Side-chain changes in a nanobody modelled against a DUF6148 family protein

Target, a DUF6148 family protein from Bacillales (possibly a single domain of it): MSNIKNELVDAQEMLKLWRDAEKNLASGRVKSYAVGSRNLTYLDLKEITERITYWENKVKKLKILASGRQIRRAKRFIPRDL

Starting nanobody, numbered sequentially along the chain: QVQLQESGGGTVQPGGSLKLSCSAAPEYASRLSNAGWFRQAPGQEREFVAGIRLISGRTYYADSVKGRFTISRDNAMNAVYLQMNSVKAEDTAVYYCAASENLNFSPSPEGWDYWGQGTQVTVSS

Predicted complex (target, then binder):
Amino acid sequence: MSNIKNELVDAQEMLKLWRDAEKNLASGRVKSYAVGSRNLTYLDLKEITERITYWENKVKKLKILASGRQIRRAKRFIPRDL
Amino acid sequence: QVQLQESGGGTVQPGGSLKLSCSAAPEYASRLSNAGWFRQAPGQEREFVAGIRLISGRTYYADSVKGRFTISRDNAMNAVYLQMNSVKAEDTAVYYCAASENLNFSPSPEGWDYWGQGTQVTVSS
Repeated sequence: MSNIKNELVDAQEMLKLWRDAEKNLASGRVKSYAVGSRNLTYLDLKEITERITYWENKVKKLKILASGRQIRRAKRFIPRDL
Repeated sequence: QVQLQESGGGTVQPGGSLKLSCSAAPEYASRLSNAGWFRQAPGQEREFVAGIRLISGRTYYADSVKGRFTISRDNAMNAVYLQMNSVKAEDTAVYYCAASENLNFSPSPEGWDYWGQGTQVTVSS
């Protein structure tokens, strides 16, 4: 199995966790939000935004890598007009 | 500076079990992204054993320990554990707890910022 696909799933998981934290804290719905070992508050919104940016860029990079590999594999397995 | 405290080392018979623990002071726990275990036998380089992303709980294992060792966390205690089952003579080593602020996960020792002093595990009959 491709390590790139596993890395992509992992990165998407991390991105979702940080986006959920931002949504709940920034909206004012909660005063604190637990994620893993962290108990986050609105004082952490700068860090949360920085983590979202990091994981968005990583997901974007991994999607490009996965797409390139898929294009190469598809070209090898898809017959051209013979 | 983050201080990591290991415990649980000792002597165990082949096929036996042992549980290692690692904790960090609460004021530093929020900065850590990853925790893990490395080991070093005499004359060998320090090698990755197991790791965990503290936010998601996703785990990683060296091939030599897959199916035998389990890494876990206790968020309330700011602690990470290594459950060692079906131990073999080749598991004899000093085991180091490690932690990282890096957002990437790396099995290389260079990717880890903080280290415990180590705890000896000896597998012998």

All structures and binding effects reported here were predicted by computation, and none was measured.

Variant 1. R53N with L103I was predicted to hurt binding severely relative to the starting design, which remained the reference. Binder R53, in CDR2, had formed a salt bridge with target D10 and lain against M14, while binder L103, in CDR3, had rested on target R51 and Y54. The variant could not be placed reliably. Neutral asparagine cannot form that bridge and isoleucine branches closer to the backbone, so either change may have been responsible.

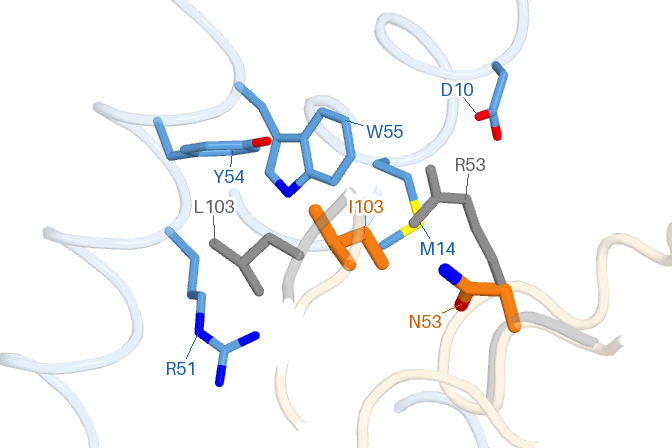
R53N and L103I laid onto the earlier pose near target D10, M14, R51 and Y54, with old side chains gray, new ones orange and target residues blue. The close-ups each come from a single predicted structure, whose polar contacts are dashed; the text counts only contacts that most of the models share.

Variant 2. With R58F, the interface was computed to bind far worse, and the change was dropped. Binder R58, in CDR2, had lain against target D10 and paired with the charge of E13. Phenylalanine removed that pairing, but with no dependable model of the complex, the cause of the loss in this background stayed uncertain.

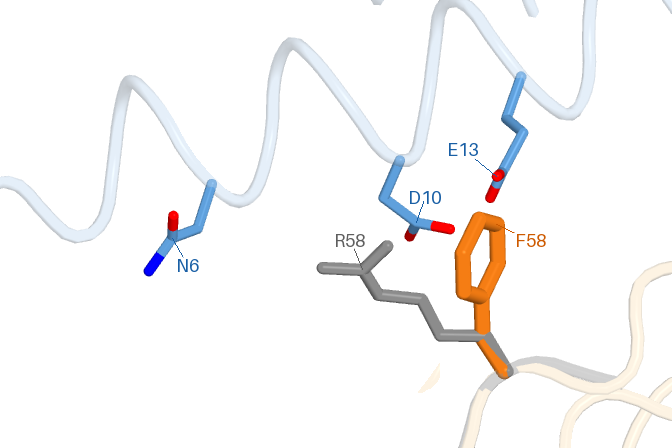
R58F laid onto the earlier pose beside target N6, D10 and E13.

Variant 3. S33A with L103M was a large predicted regression from the reference. Binder S33, in CDR1, had made no lasting contact, whereas L103 had sat on target R51 and Y54. Flexible methionine may have suited that patch less well than leucine, but the binding mode was unresolved and the changes were not separated.

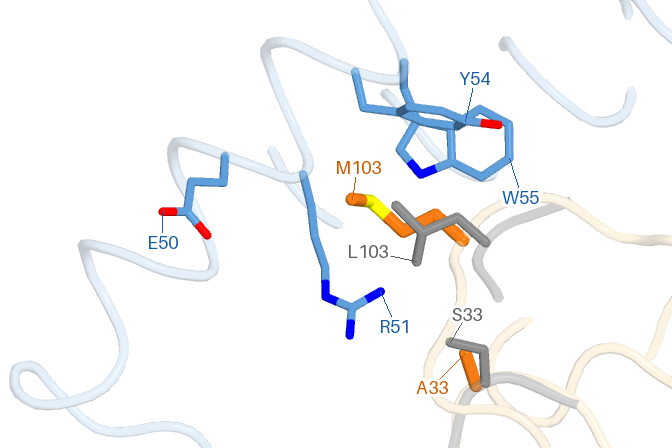
L103M and S33A, shown with target E50, R51, Y54 and W55.

Variant 4. In the calculations, R58K weakened binding greatly. Lysine kept the positive charge that binder R58 had offered target E13, yet no clear docking arrangement emerged. Charge alone therefore seemed insufficient here, perhaps because lysine lacks the broad, flat end of arginine.

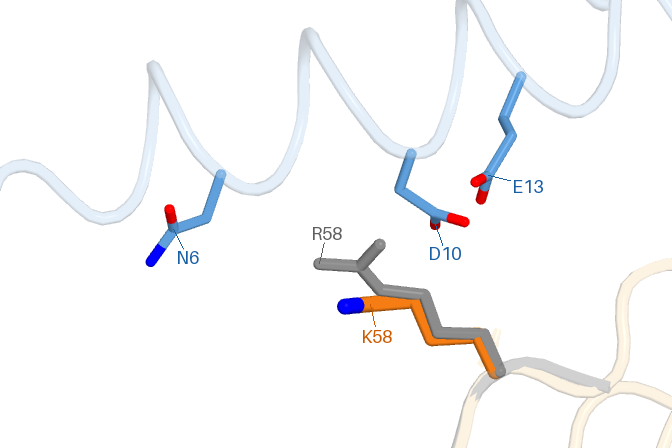
R58K laid onto the earlier pose beside target N6, D10 and E13.

Variant 5. Upon R53S, the complex was predicted to form far less readily, and its geometry became uncertain. Serine is too short and uncharged to reproduce the salt bridge from binder R53 to target D10 or its packing on M14. As the only change, it suggested that the starting interface depended on this arginine.

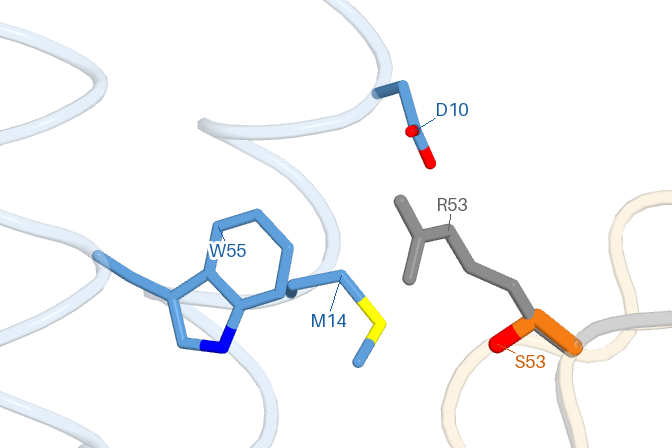
R53S laid onto the earlier pose beside target D10, M14 and W55.

Variant 6. R58T with N104L appeared in the model to hurt binding badly. Binder R58 had bridged to target E13, and binder N104, in CDR3, had hydrogen-bonded to target Y54 and K58. Threonine carries no charge and a leucine side chain cannot hydrogen-bond, but no trustworthy placement was found to show which loss mattered.

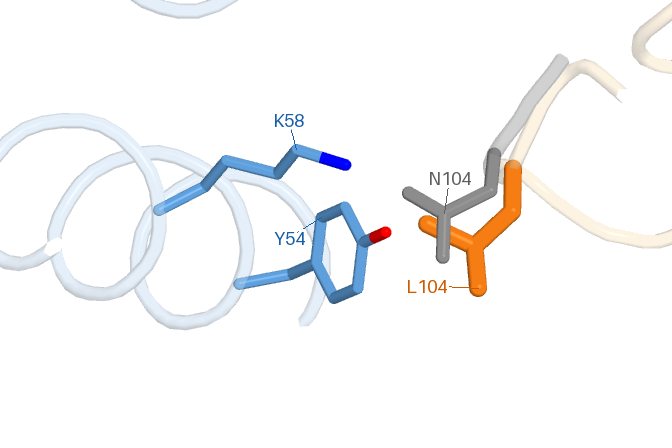
N104L laid onto the earlier pose beside target Y54 and K58.

Variant 7. The S56T interface was expected to bind far worse than the reference. Binder S56, in CDR2, had only grazed target M14 and L17, and threonine adds just a methyl group, yet the variant had no well-defined position on the target. The contacts did not explain so large an effect.

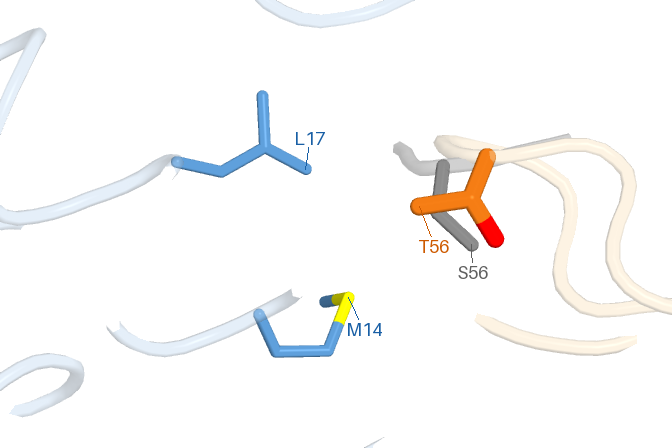
S56T, shown with target M14 and L17.

Variant 8. S30D with L54F marked a steep computed decline from the reference. Binder S30, in CDR1, had lain against target R38 and made a backbone hydrogen bond to it, while binder L54, in CDR2, had brushed the target loop at G36 and S37. Aspartate could in principle pair with R38, and phenylalanine may have crowded the loop, but the model was too uncertain to confirm either.

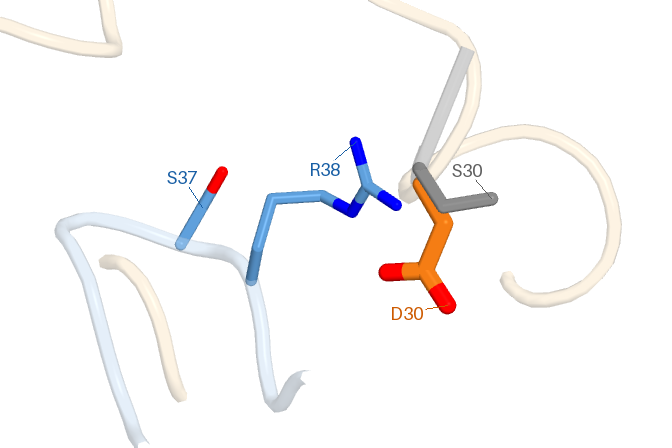
S30D laid onto the earlier pose beside target S37 and R38.

Variant 9. Together, S30L, S56A and Y60D were predicted to weaken binding sharply, and no settled complex emerged. Binder S30 had contacted target R38, S56 had skimmed M14 and L17, and Y60, in CDR2, had hydrogen-bonded to target D10. An acid in place of Y60 could repel D10, although the other changes may also have contributed.

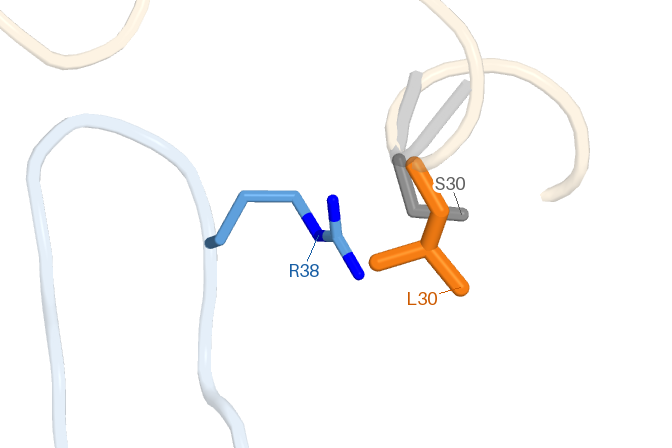
S30L laid onto the earlier pose beside target R38.

Variant 10. With R53K and Y60G, the modelled complex formed far less readily and lacked a reliable orientation. Both original binder residues had engaged target D10, R53 by a salt bridge and Y60 by a hydrogen bond. Lysine altered the geometry of the charge and glycine removed a side chain entirely, which plausibly loosened the hold on D10.

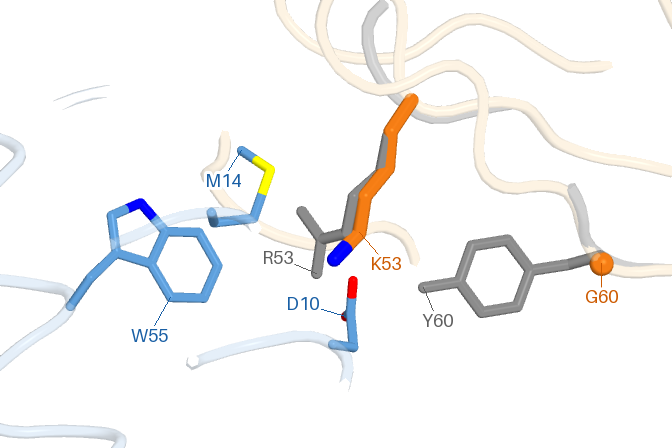
R53K and Y60G laid onto the earlier pose beside target D10, M14 and W55.

Variant 11. S30N, S33A and L54I seemed, by prediction, to hurt binding severely, so the starting design was still the reference. Of these binder positions, only S30 had been in firm contact, with target R38. S33 had been free of steady contact and L54 had skirted target G36 and S37. The variant could not be docked with confidence, and these modest changes offered no clear explanation.

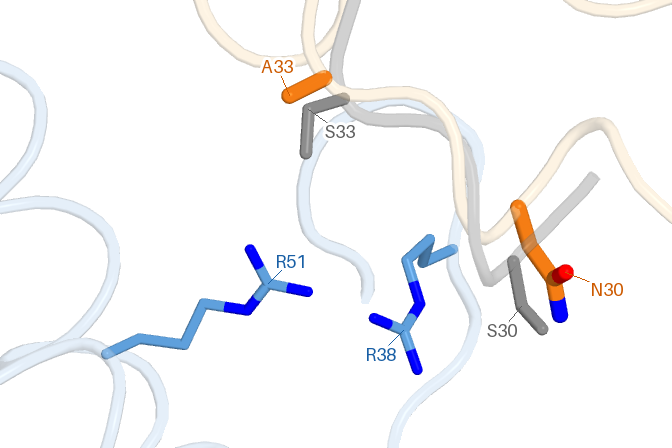
S30N and S33A, shown with target R38 and R51.

Variant 12. With S30G and I55L, the interface was predicted to bind better, and this variant became the reference. Binder I55, in CDR2, had rested on target M14 and strand residue V35. Leucine kept these contacts and also reached W18 and R38, while binder G30 lost the backbone hydrogen bond and only brushed R38. Fuller coverage of a largely hydrophobic patch may explain the gain, but neither change was tested alone.

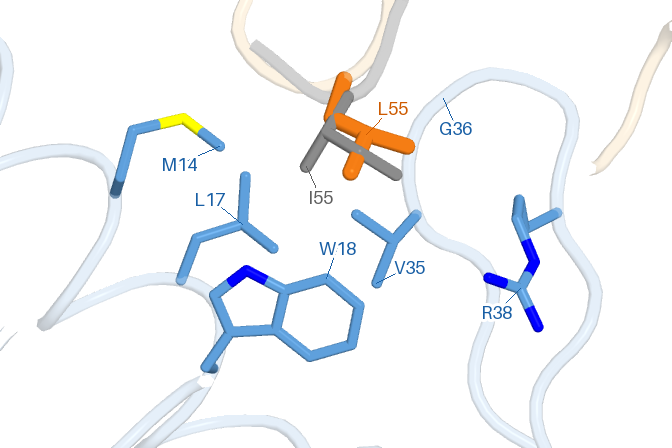
I55L, shown with target M14, L17, W18, V35, G36 and R38.

Variant 13. R58F, now made alongside G30 and L55, was a predicted improvement and was carried forward. Binder F58 gave up the salt bridge to target E13 and lay against N6, V9 and D10, while binder N104 lost its hydrogen bond to target Y54. Ring packing along the helix apparently outweighed these losses. The same change had fared far worse in variant 2, so its value depended on the background.

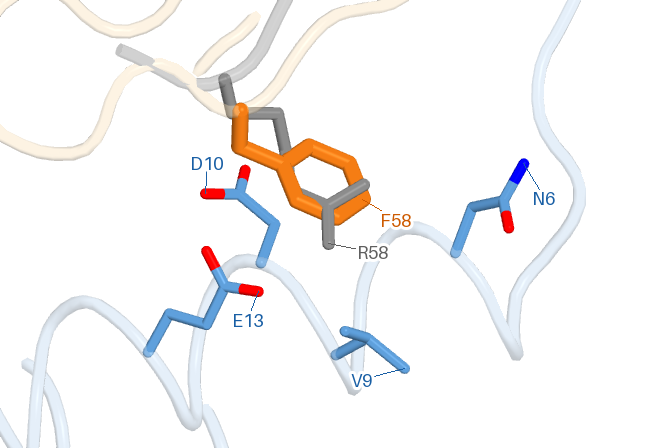
R58F, shown with target N6, V9, D10 and E13.

Variant 14. In the calculations, F58R, L103Y and N104D together weakened binding greatly, and the reference was retained. Binder R58 bridged to target D10 and E13 but lost the ring's contacts with N6 and V9. Binder Y103 still lay on target R51 and Y54. Binder D104 turned a hydrogen bond with target K58 into a salt bridge, bonded to Y54 and touched W55, but also sat near the like charge of D10. That repulsion and the lost packing may have outweighed the added bridges.

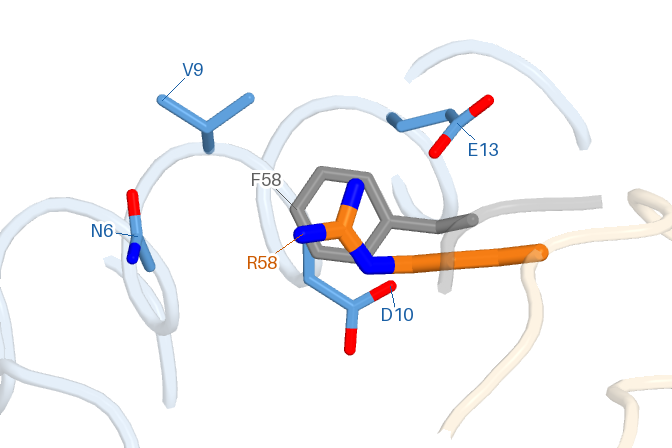
F58R, shown with target N6, V9, D10 and E13.

Variant 15. Upon L55E with S56W, the complex was predicted to form far less readily. The binder adopted a different pose. Its E55 left the hydrophobic patch of target M14, W18 and V35, pairing with R38 and R51 but approaching the like-charged E47. Binder W56, replacing a serine that had skimmed the helix from target D10 to L17, lay on W18, V35, R38 and R51 and made backbone hydrogen bonds with S37. Charge at 55, bulk at 56, or both probably disfavored the earlier arrangement.

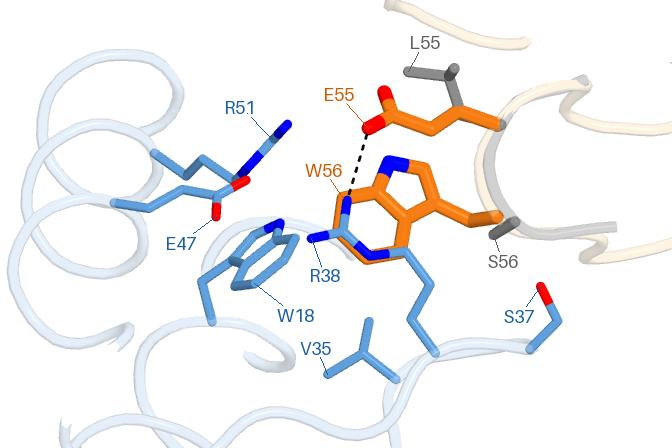
S56W and L55E, with the old binder laid onto the new pose, near target W18, V35, S37, R38, E47 and R51.

Variant 16. G30R, S33E and S56T together appeared in the model to help binding, giving a new reference. Binder T56 packed against target E13 and M14, which serine had only grazed. Binder R30 brushed target S37 and no longer R38, and the previously uninvolved position 33 now lightly touched M14. Binder Y60 and L103 also gained packing on target E7 and W55, respectively. A closer overall fit seemed likely, but threonine could not take sole credit, particularly as S56T alone had fared far worse in the starting background.

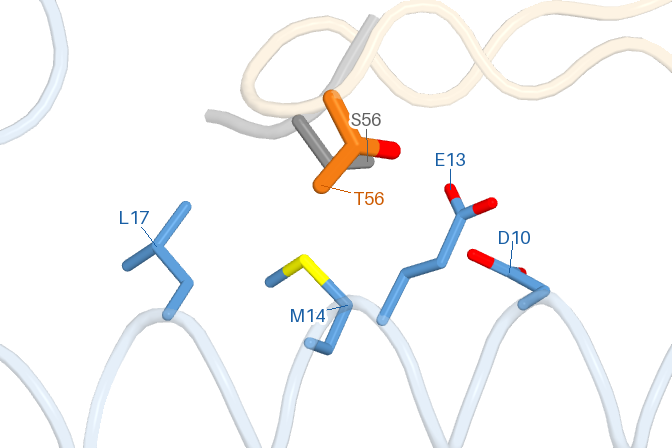
S56T, shown with target D10, E13, M14 and L17.

Variant 17. With P107R, the interface was expected to bind about as well as the reference, which was kept. Binder P107, in CDR3, had made no persistent contact, and arginine reached a hydrogen bond with target N3. A bond so near the end of the chain, probably exposed to water, may be worth little.

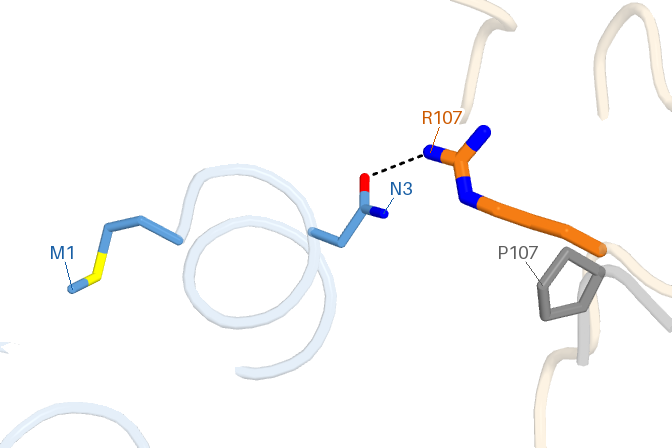
P107R, shown with target M1 and N3.

Variant 18. R30E brought essentially no predicted change from the reference and was not adopted. Binder R30 had only brushed target S37, whereas glutamate lay against R38 and formed a salt bridge with it. At this edge of the interface, the cost of stripping water from the charges may have offset their attraction.

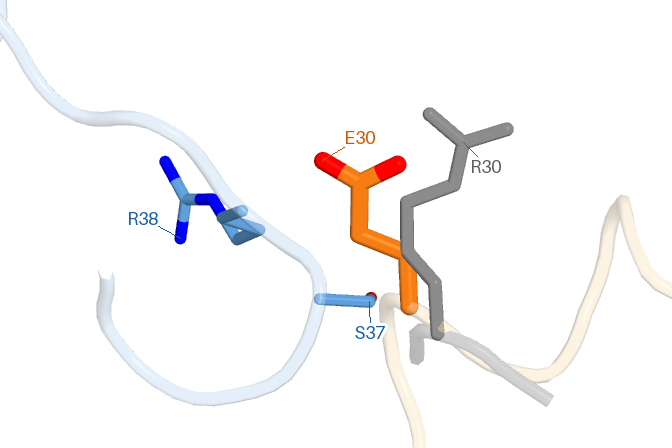
R30E, shown with target S37 and R38.

The best design was variant 16, which carried S30R, S33E, I55L, S56T and R58F. It had a confidently modelled interface and was predicted to bind far better than the start.

Final sequence: QVQLQESGGGTVQPGGSLKLSCSAAPEYARRLENAGWFRQAPGQEREFVAGIRLLTGFTYYADSVKGRFTISRDNAMNAVYLQMNSVKAEDTAVYYCAASENLNFSPSPEGWDYWGQGTQVTVSS

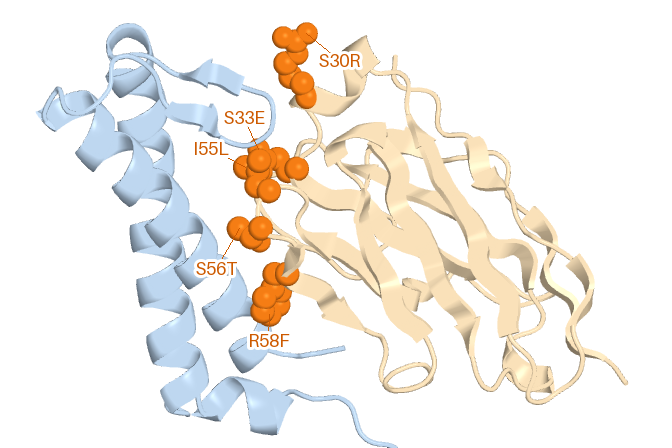
The final complex, with the target pale blue, the binder pale orange and side chains that differ from the start as orange spheres.

The predictions favored a binder that covers the target helices mainly through CDR2, supported by CDR3. Target D10 was central, taking a salt bridge from binder R53 and a hydrogen bond from binder Y60. Around it, the models preferred close packing: leucine at binder 55 on target M14 and V35, threonine at 56 on E13 and M14, and phenylalanine at 58 on N6, V9 and D10. The last two were favorable only in backgrounds already carrying L55 and a change at 30. In CDR3, hydrophobic L103 covered target R51, Y54 and W55, and neutral, polar N104 hydrogen-bonded to Y54 and K58.

The predictions argued against replacing binder R53, Y60, L103 or N104, although only R53 was changed in isolation. They also disfavored combinations that put an acid near target D10, or an acid at binder 55 with a bulky ring at 56. Extra polar contacts at the rim, from binder positions 30 and 107, brought no clear predicted gain.